Student: The target is the gamma-butyrobetaine hydroxylase-like N-terminal domain-containing protein from Hyphomicrobiales.

Its sequence: MSEIWPTELSVSPDRRTLSVTFTDGARFALPAERMRVLSPSAEVQGHGPGQKITVPGKRDVAIRAVQPTGNYAVRIAFDDGHDTGIFTWTYLRQLGEEGEALFAAYEAELAEKGLSRDPGSPGDFGFPLSPGSCR

The starting nanobody, numbered sequentially: QVQLAESGGGLVQPGGSLRLSCSASGGIDKFFYTGWYRQAPGKQRELVASIFSLRRPFTNYADSVKGRFTISRDNVEKRVYLEMNNLKPEDTAVYYCNANSFSGEYWGQGTQVTVSS

Predicted complex (target, then binder):
């Protein structure tokens, strides 16, 4: 049976890219931010339709650790404390093939909600700076 | 069939040192992940240290062992080592070698480390 599996996984020196190569020779460079905001964890995806969370402020996130889970996935820990995402080989492939489109949709969701990729962004509110021009 | 073998466990006094070694039939060098885990009586197995990726090794350590333990891989001897310095009674556990290829996960049988005066 011919199957698509990884043949190589590596983390870049700056910890911001996971590279994966598959048995068919396809190679993908997956930004840590992309993996973080599209994490398959319930903390991001929720437990049912419409429960997905649009996670802001992750432009600078880095990979802290990568641990195998069985023989079908890796758990990826990020330096912001998120460590519940289990990335299957199939999902890593999907992120490689569809990642630009998925990230563009995420960026549109940020814009619609007034949120930002930047850490500490006021887009998640508290007291806004847009009181406008004071006179 | 891959088999992992640990060695280097034993009884040591607090403050002492031990070096654990792990080898694999067919060579440890084919695994993209190798690691040391430990399990103390009544506790869950926990990660101690790991090496991810063969080309640019990426190491990780449990907070409780940082600065005292060092994981390394020797590609000539085809072994993974855990150098354990300044050992404490809380380091007492069975230590297991773990290795993962993309086709399988493998564990050794464990080696006992006991830190006691």
């Amino acid at each position: 049976m011919s199957e698509i599996w990884p043949t190589e996984l590596s983390v870049s020196p700056d910890r911001r890219t996971l590279s994966v190569t598959f048995t068919d020779g396809a190679r993908f460079a997956l930004p840590a931010e992309r993996m973080r905001v599209l994490s398959p964890s319930a903390e991001v995806q929720g437990h049912g339709p419409g429960q997905k969370i649009t996670v802001p402020g992750k432009r600078d996130v880095a990979i802290r650790a990568v641990q195998p889970t069985g023989n079908y996935a890796v758990r990826i820990a990020f330096d912001d404390g998120h460590d519940t995402g289990i990335f299957t080989w199939t999902y890593l492939r999907q992120l490689g093939e569809e990642g630009e489109a998925l990230f563009a949709a995420y960026e549109a969701e940020l814009a619609e909600k007034g949120l930002s990729r930047d850490p500490g962004s006021p887009g998640d509110f508290g007291f806004p700076l847009s009181p406008g021009s004071c006179r | 069939q891959v088999q992992l073998a640990e060695s280097g466990g034993g009884l040591v006094q607090p403050g002492g040192s031990l070096r654990l070694s792990c080898s694999a039939s067919g060579g440890i060098d084919k695994f993209f992940y190798t690691g040391w885990y430990r399990q103390a009586p009544g506790k869950q197995r926990e990660l101690v240290a790991s090496i991810f990726s063969l080309r640019r090794p990426f190491t990780n350590y449990a907070d409780s062992v940082k600065g005292r333990f060092t994981i390394s891989r020797d590609n000539v001897e085809k072994r993974v080592y855990l150098e354990m310095n300044n050992l404490k009674p809380e380091d007492t556990a069975v230590y297991y070698c773990n290795a993962n290829s993309f086709s399988g996960e493998y564990w050794g049988q464990g080696t006992q480390v006991t830190v006691s005066s």

Tutor: All structures and binding outcomes here are computed, not measured.

Student: What does F102I, in the nanobody's CDR3, do?

Tutor: Computed binding goes down sharply. F102 lies against the target's P6, T7, E8, L9 and W89, whereas the isoleucine variant has no reliable predicted pose. A broad aromatic ring may cover this patch in a way a short, branched side chain cannot.

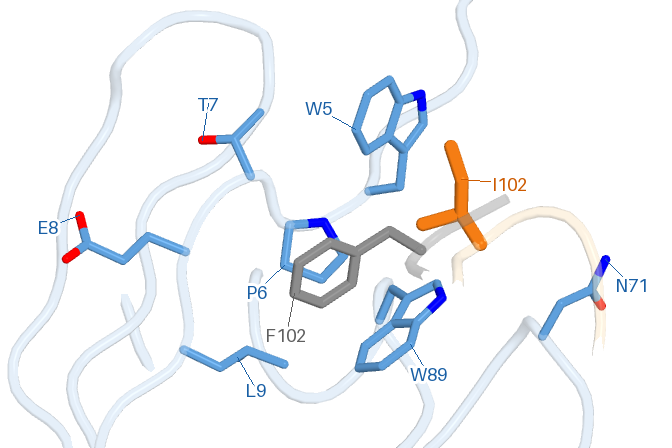
F102I, with the old side chain in gray, the new one in orange and target residues, including P6, L9 and W89, in blue. Each close-up shows one of several predicted models, with close polar atoms joined by dashes; a bond that most other predictions lack is treated as absent in the text.

Student: What about T59V, in CDR2?

Tutor: The predicted effect is neutral, so threonine stays. T59 only grazes the target's R15, and valine makes no lasting contact. Elsewhere, the binder's N100 gains a hydrogen bond to the backbone of target G70, with no net benefit.

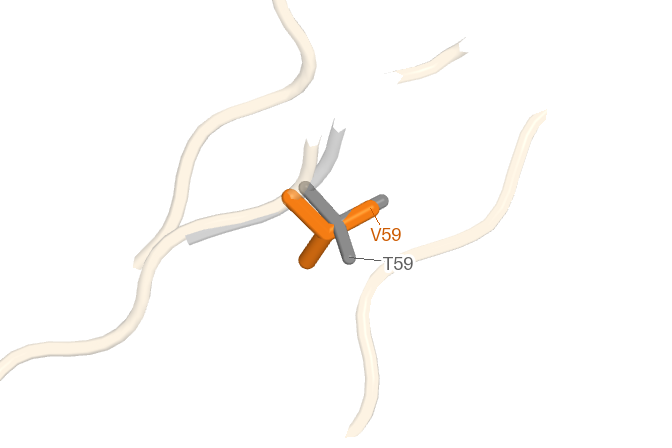
T59V, with no target residue near enough to be drawn.

Student: How does F102S fare?

Tutor: It underperforms the starting design by a wide margin in silico. The complex cannot be modelled with confidence. Small, polar serine presumably offers little to replace the ring's packing against the target's L9 and W89.

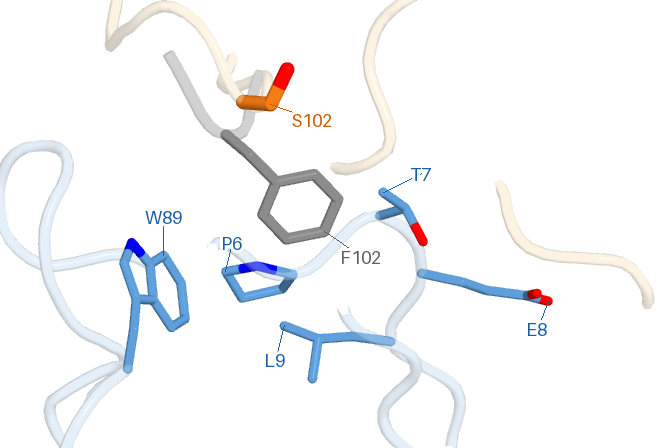
F102S laid onto the earlier design's pose, near target residues P6, L9 and W89.

Student: And F52Y, in CDR2?

Tutor: That mutation is computed to be strongly unfavorable. F52 nestles among the target's L9, S10, V11, L18 and V66, a mostly hydrophobic strand surface. Tyrosine leaves the pose uncertain, perhaps because its added hydroxyl lacks room or a hydrogen-bond partner there.

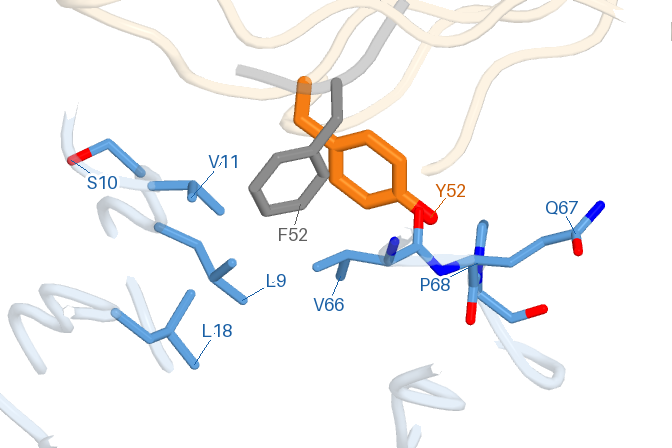
F52Y among target residues L9, V11, L18 and V66.

Student: What happens with N100L, in CDR3?

Tutor: The variant is much less likely to bind, by the model. N100 rests on the target's P68, and with leucine no dependable pose emerges. Leucine is similar in size, so the difference may lie in its shape or the missing amide.

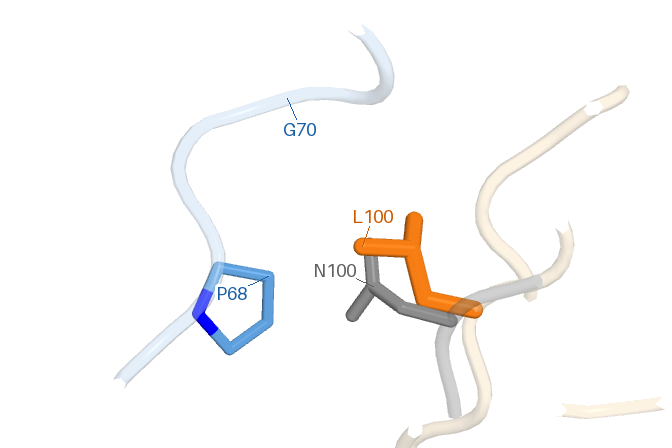
N100L beside target residues P68 and G70.

Student: What does F102R give?

Tutor: Its predicted effect is negative, though less so than with isoleucine or serine. The nanobody's placement is again doubtful. Arginine's long chain and flat end might partly imitate the ring near the target's W89, but that is conjecture.

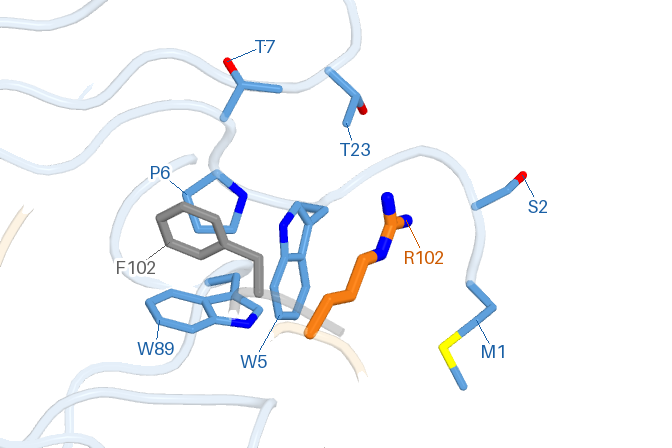
F102R with target residues including W5, P6, T7 and W89.

Student: And S53G, in CDR2?

Tutor: Computed binding is essentially unchanged, and serine is kept. S53 hydrogen-bonds to the backbone of target L9 and touches S10, while glycine merely brushes L9. That hydrogen bond therefore appears dispensable.

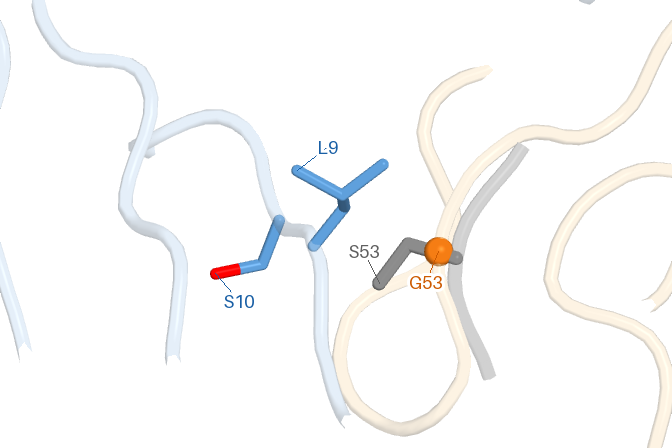
S53G next to target residues L9 and S10.

Student: How about N100D?

Tutor: It heavily underperforms the starting design in silico. The contact with target P68 gives way to an unresolved pose. Aspartate has nearly the shape of asparagine, which suggests that the negative charge or the lost hydrogen-bond donor is responsible.

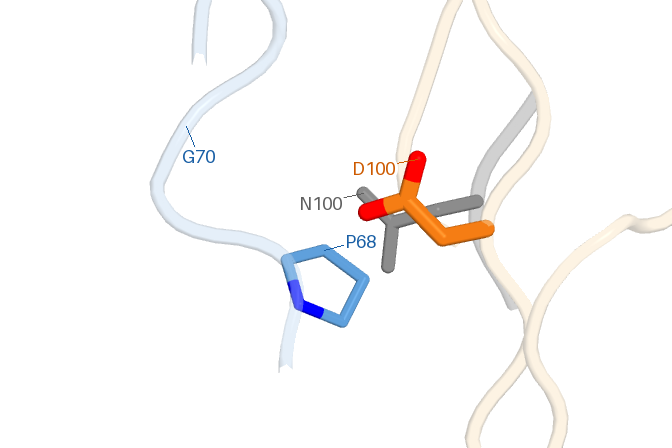
N100D beside target residues P68 and G70.

Student: What does F58L, in CDR2, do?

Tutor: Computed binding goes up, making this the best design so far. F58 contacts the target's V11, R15, I63, R64 and A65, while leucine settles mainly on R15 and A65. The smaller footprint does not explain the gain, though a compact hydrophobic side chain may fit here with less strain.

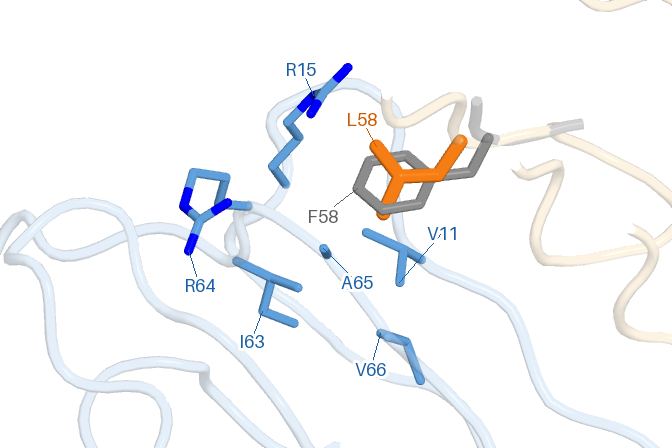
F58L among target residues including V11, R15, R64 and A65.

Student: What if R56N, in the same loop, is added?

Tutor: The predicted effect is positive, and the best design so far now carries F58L+R56N. Both arginine and asparagine lean on the target's P13, so the contacts give no reason. One possibility is that removing a positive charge helps near the target loop bearing R15.

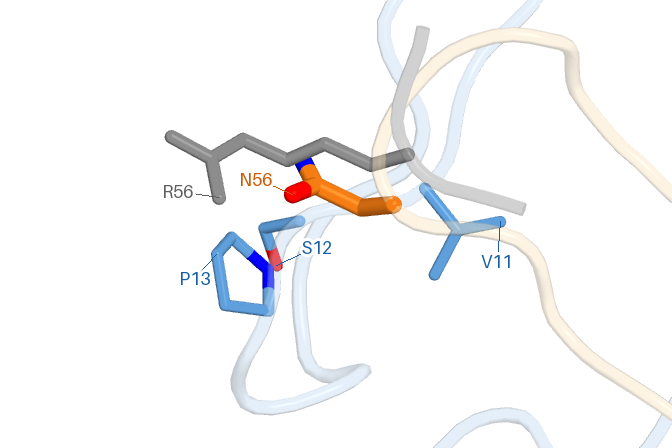
R56N near target residues V11, S12 and P13.

Student: How does N100F do on that background?

Tutor: It performs about equally in silico and is not carried forward. Phenylalanine keeps the contact with target P68 and reaches G70, while the binder's S53 loses touch with target S10. So position 100 need not be polar. Perhaps a flat, uncharged group, whether amide or ring, suits the proline.

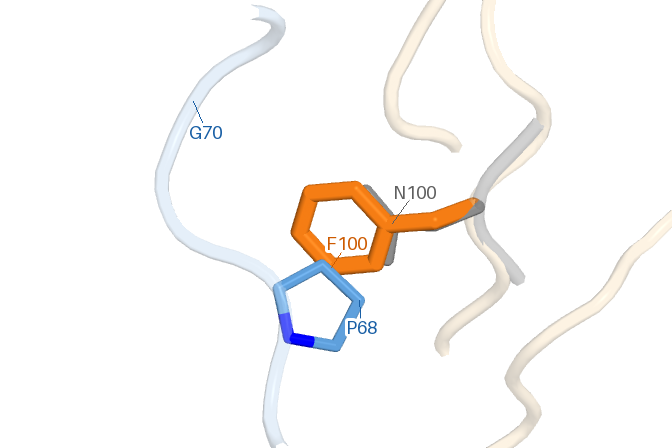
N100F beside target residues P68 and G70.

Student: And L58S?

Tutor: Computed binding falls steeply. In the best design so far, L58 sits against the target's R15, R64 and A65, but serine only skims V11 and R15. The backbone of binder T59 gains a hydrogen bond to R15, while binder N56 leaves target P13. Position 58 seems to need some hydrophobic bulk.

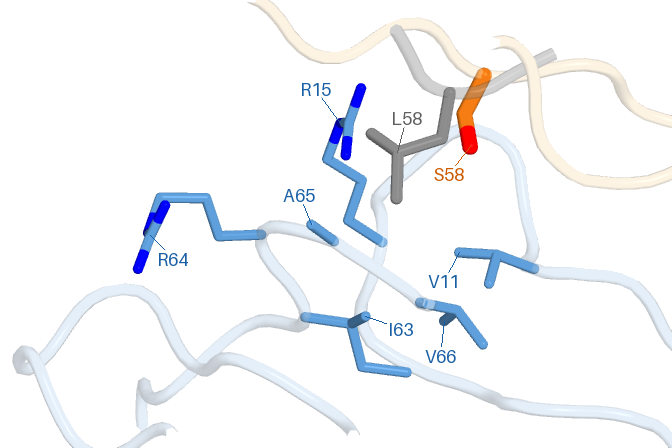
L58S among target residues including V11, R15, R64 and A65.

Student: What is the outcome of F52I?

Tutor: It is computed to be unfavorable. Isoleucine retains the target's V66 but gives up L9, S10, V11 and L18. Being hydrophobic is apparently not enough without the reach of the ring.

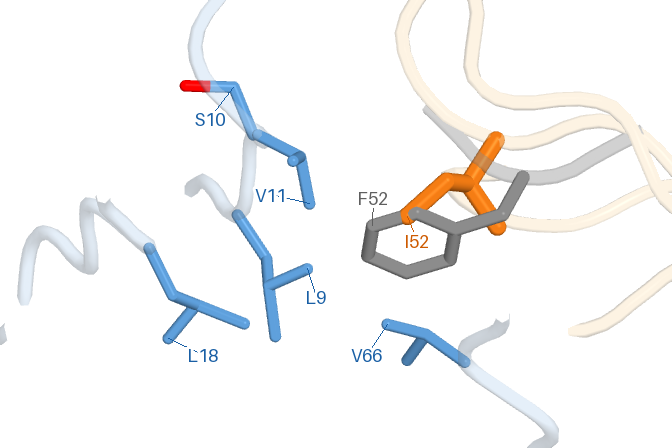
F52I with target residues L9, S10, V11, L18 and V66.

Student: What about N56T?

Tutor: By the model, this variant is less likely to bind than the best design so far. Threonine meets the target's P13 just as asparagine does, leaving the drop unexplained. It does suggest that being small and uncharged is not all that matters at position 56.

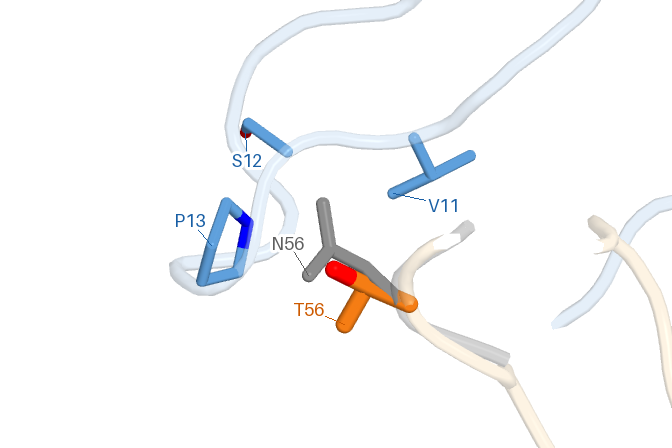
N56T near target residues V11, S12 and P13.

Student: How does F52K turn out?

Tutor: The predicted effect is strongly negative. No trustworthy arrangement of the complex is found. Lysine in the ring's place would bring a charge among the target's L9, V11, L18 and V66, where shedding its surrounding water is probably costly.

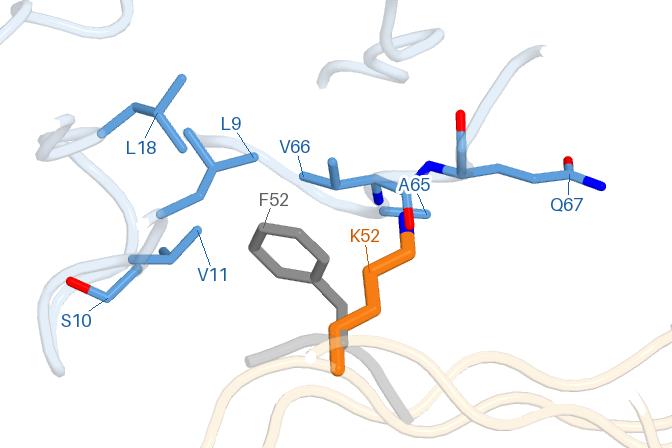
F52K laid onto the earlier design's pose, among target residues L9, V11, L18 and V66.

Student: And F102M?

Tutor: Computed binding drops a long way. Methionine still contacts the target's P6, T7 and L9, but no longer E8 or W89. Since even this sizeable hydrophobic side chain falls short, ring-to-ring packing with W89 may be important.

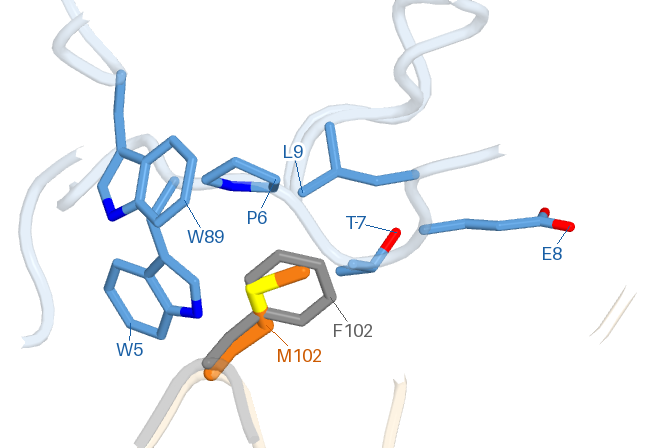
F102M with target residues including P6, E8, L9 and W89.

Student: What does Y33I, in CDR1, do?

Tutor: It makes the nanobody far less likely to bind, by the model. Y33 covers the target's Q67 and P68, and the isoleucine variant cannot be placed with any certainty. Aromatic rings often stack well on proline, which may be what is lost.

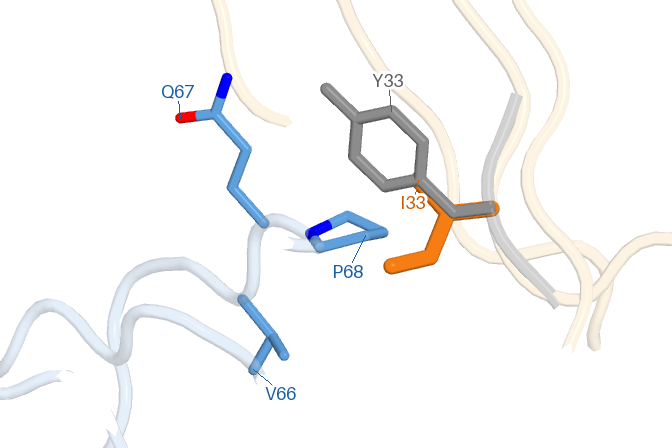
Y33I laid onto the earlier design's pose, beside target residues V66, Q67 and P68.

Student: How does F52Y behave with F58L+R56N in place?

Tutor: It again underperforms severely in silico. Phenylalanine's fit against the target's L9, V11, L18 and V66 is replaced by an uncertain pose. The same result on both backgrounds suggests that the site tolerates the hydroxyl poorly.

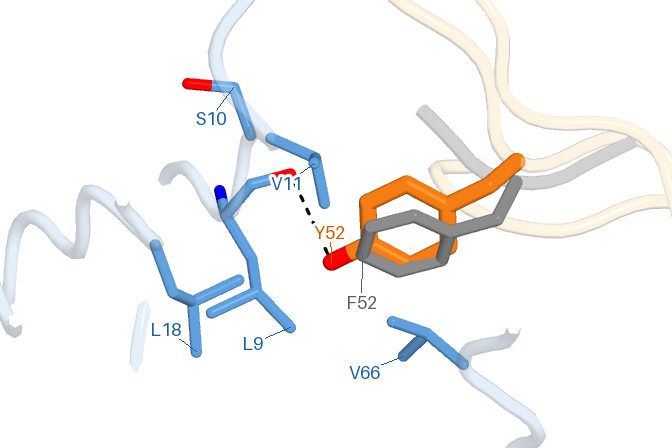
F52Y with target residues L9, S10, V11, L18 and V66.

Student: Which design is best overall?

Tutor: F58L+R56N, which far outperforms the starting nanobody in silico, although its predicted interface is only moderately confident.

Its sequence: QVQLAESGGGLVQPGGSLRLSCSASGGIDKFFYTGWYRQAPGKQRELVASIFSLRNPLTNYADSVKGRFTISRDNVEKRVYLEMNNLKPEDTAVYYCNANSFSGEYWGQGTQVTVSS

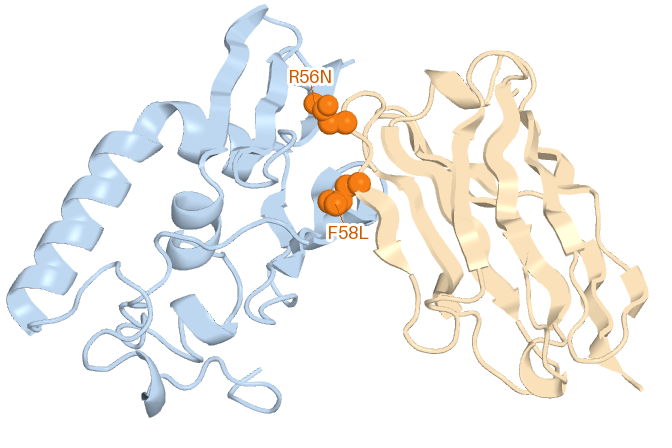
The whole final complex, with the target in pale blue, the binder in pale orange and the side chains changed by F58L+R56N as orange spheres.

Student: So what does this target want from a binder?

Tutor: The predictions favor aromatic rings along the target's strands. They call for phenylalanine at binder position 52, against the target's L9, V11, L18 and V66, and at 102, against its P6 to L9 stretch and W89. Every replacement tried at those two positions lowers computed binding, whether aliphatic, polar, charged or, at 52, as similar as tyrosine. Tyrosine is preferred at binder position 33, over target Q67 and P68, though isoleucine is the only comparison.

In the binder's CDR2, the predictions favor a medium-sized hydrophobic side chain at 58, leucine rather than phenylalanine and especially serine, and asparagine at 56 rather than arginine or threonine. Binder position 100, facing target P68, accepts asparagine or phenylalanine, while leucine and aspartate are best avoided. S53G and T59V make little predicted difference, so those binder positions appear to leave more freedom.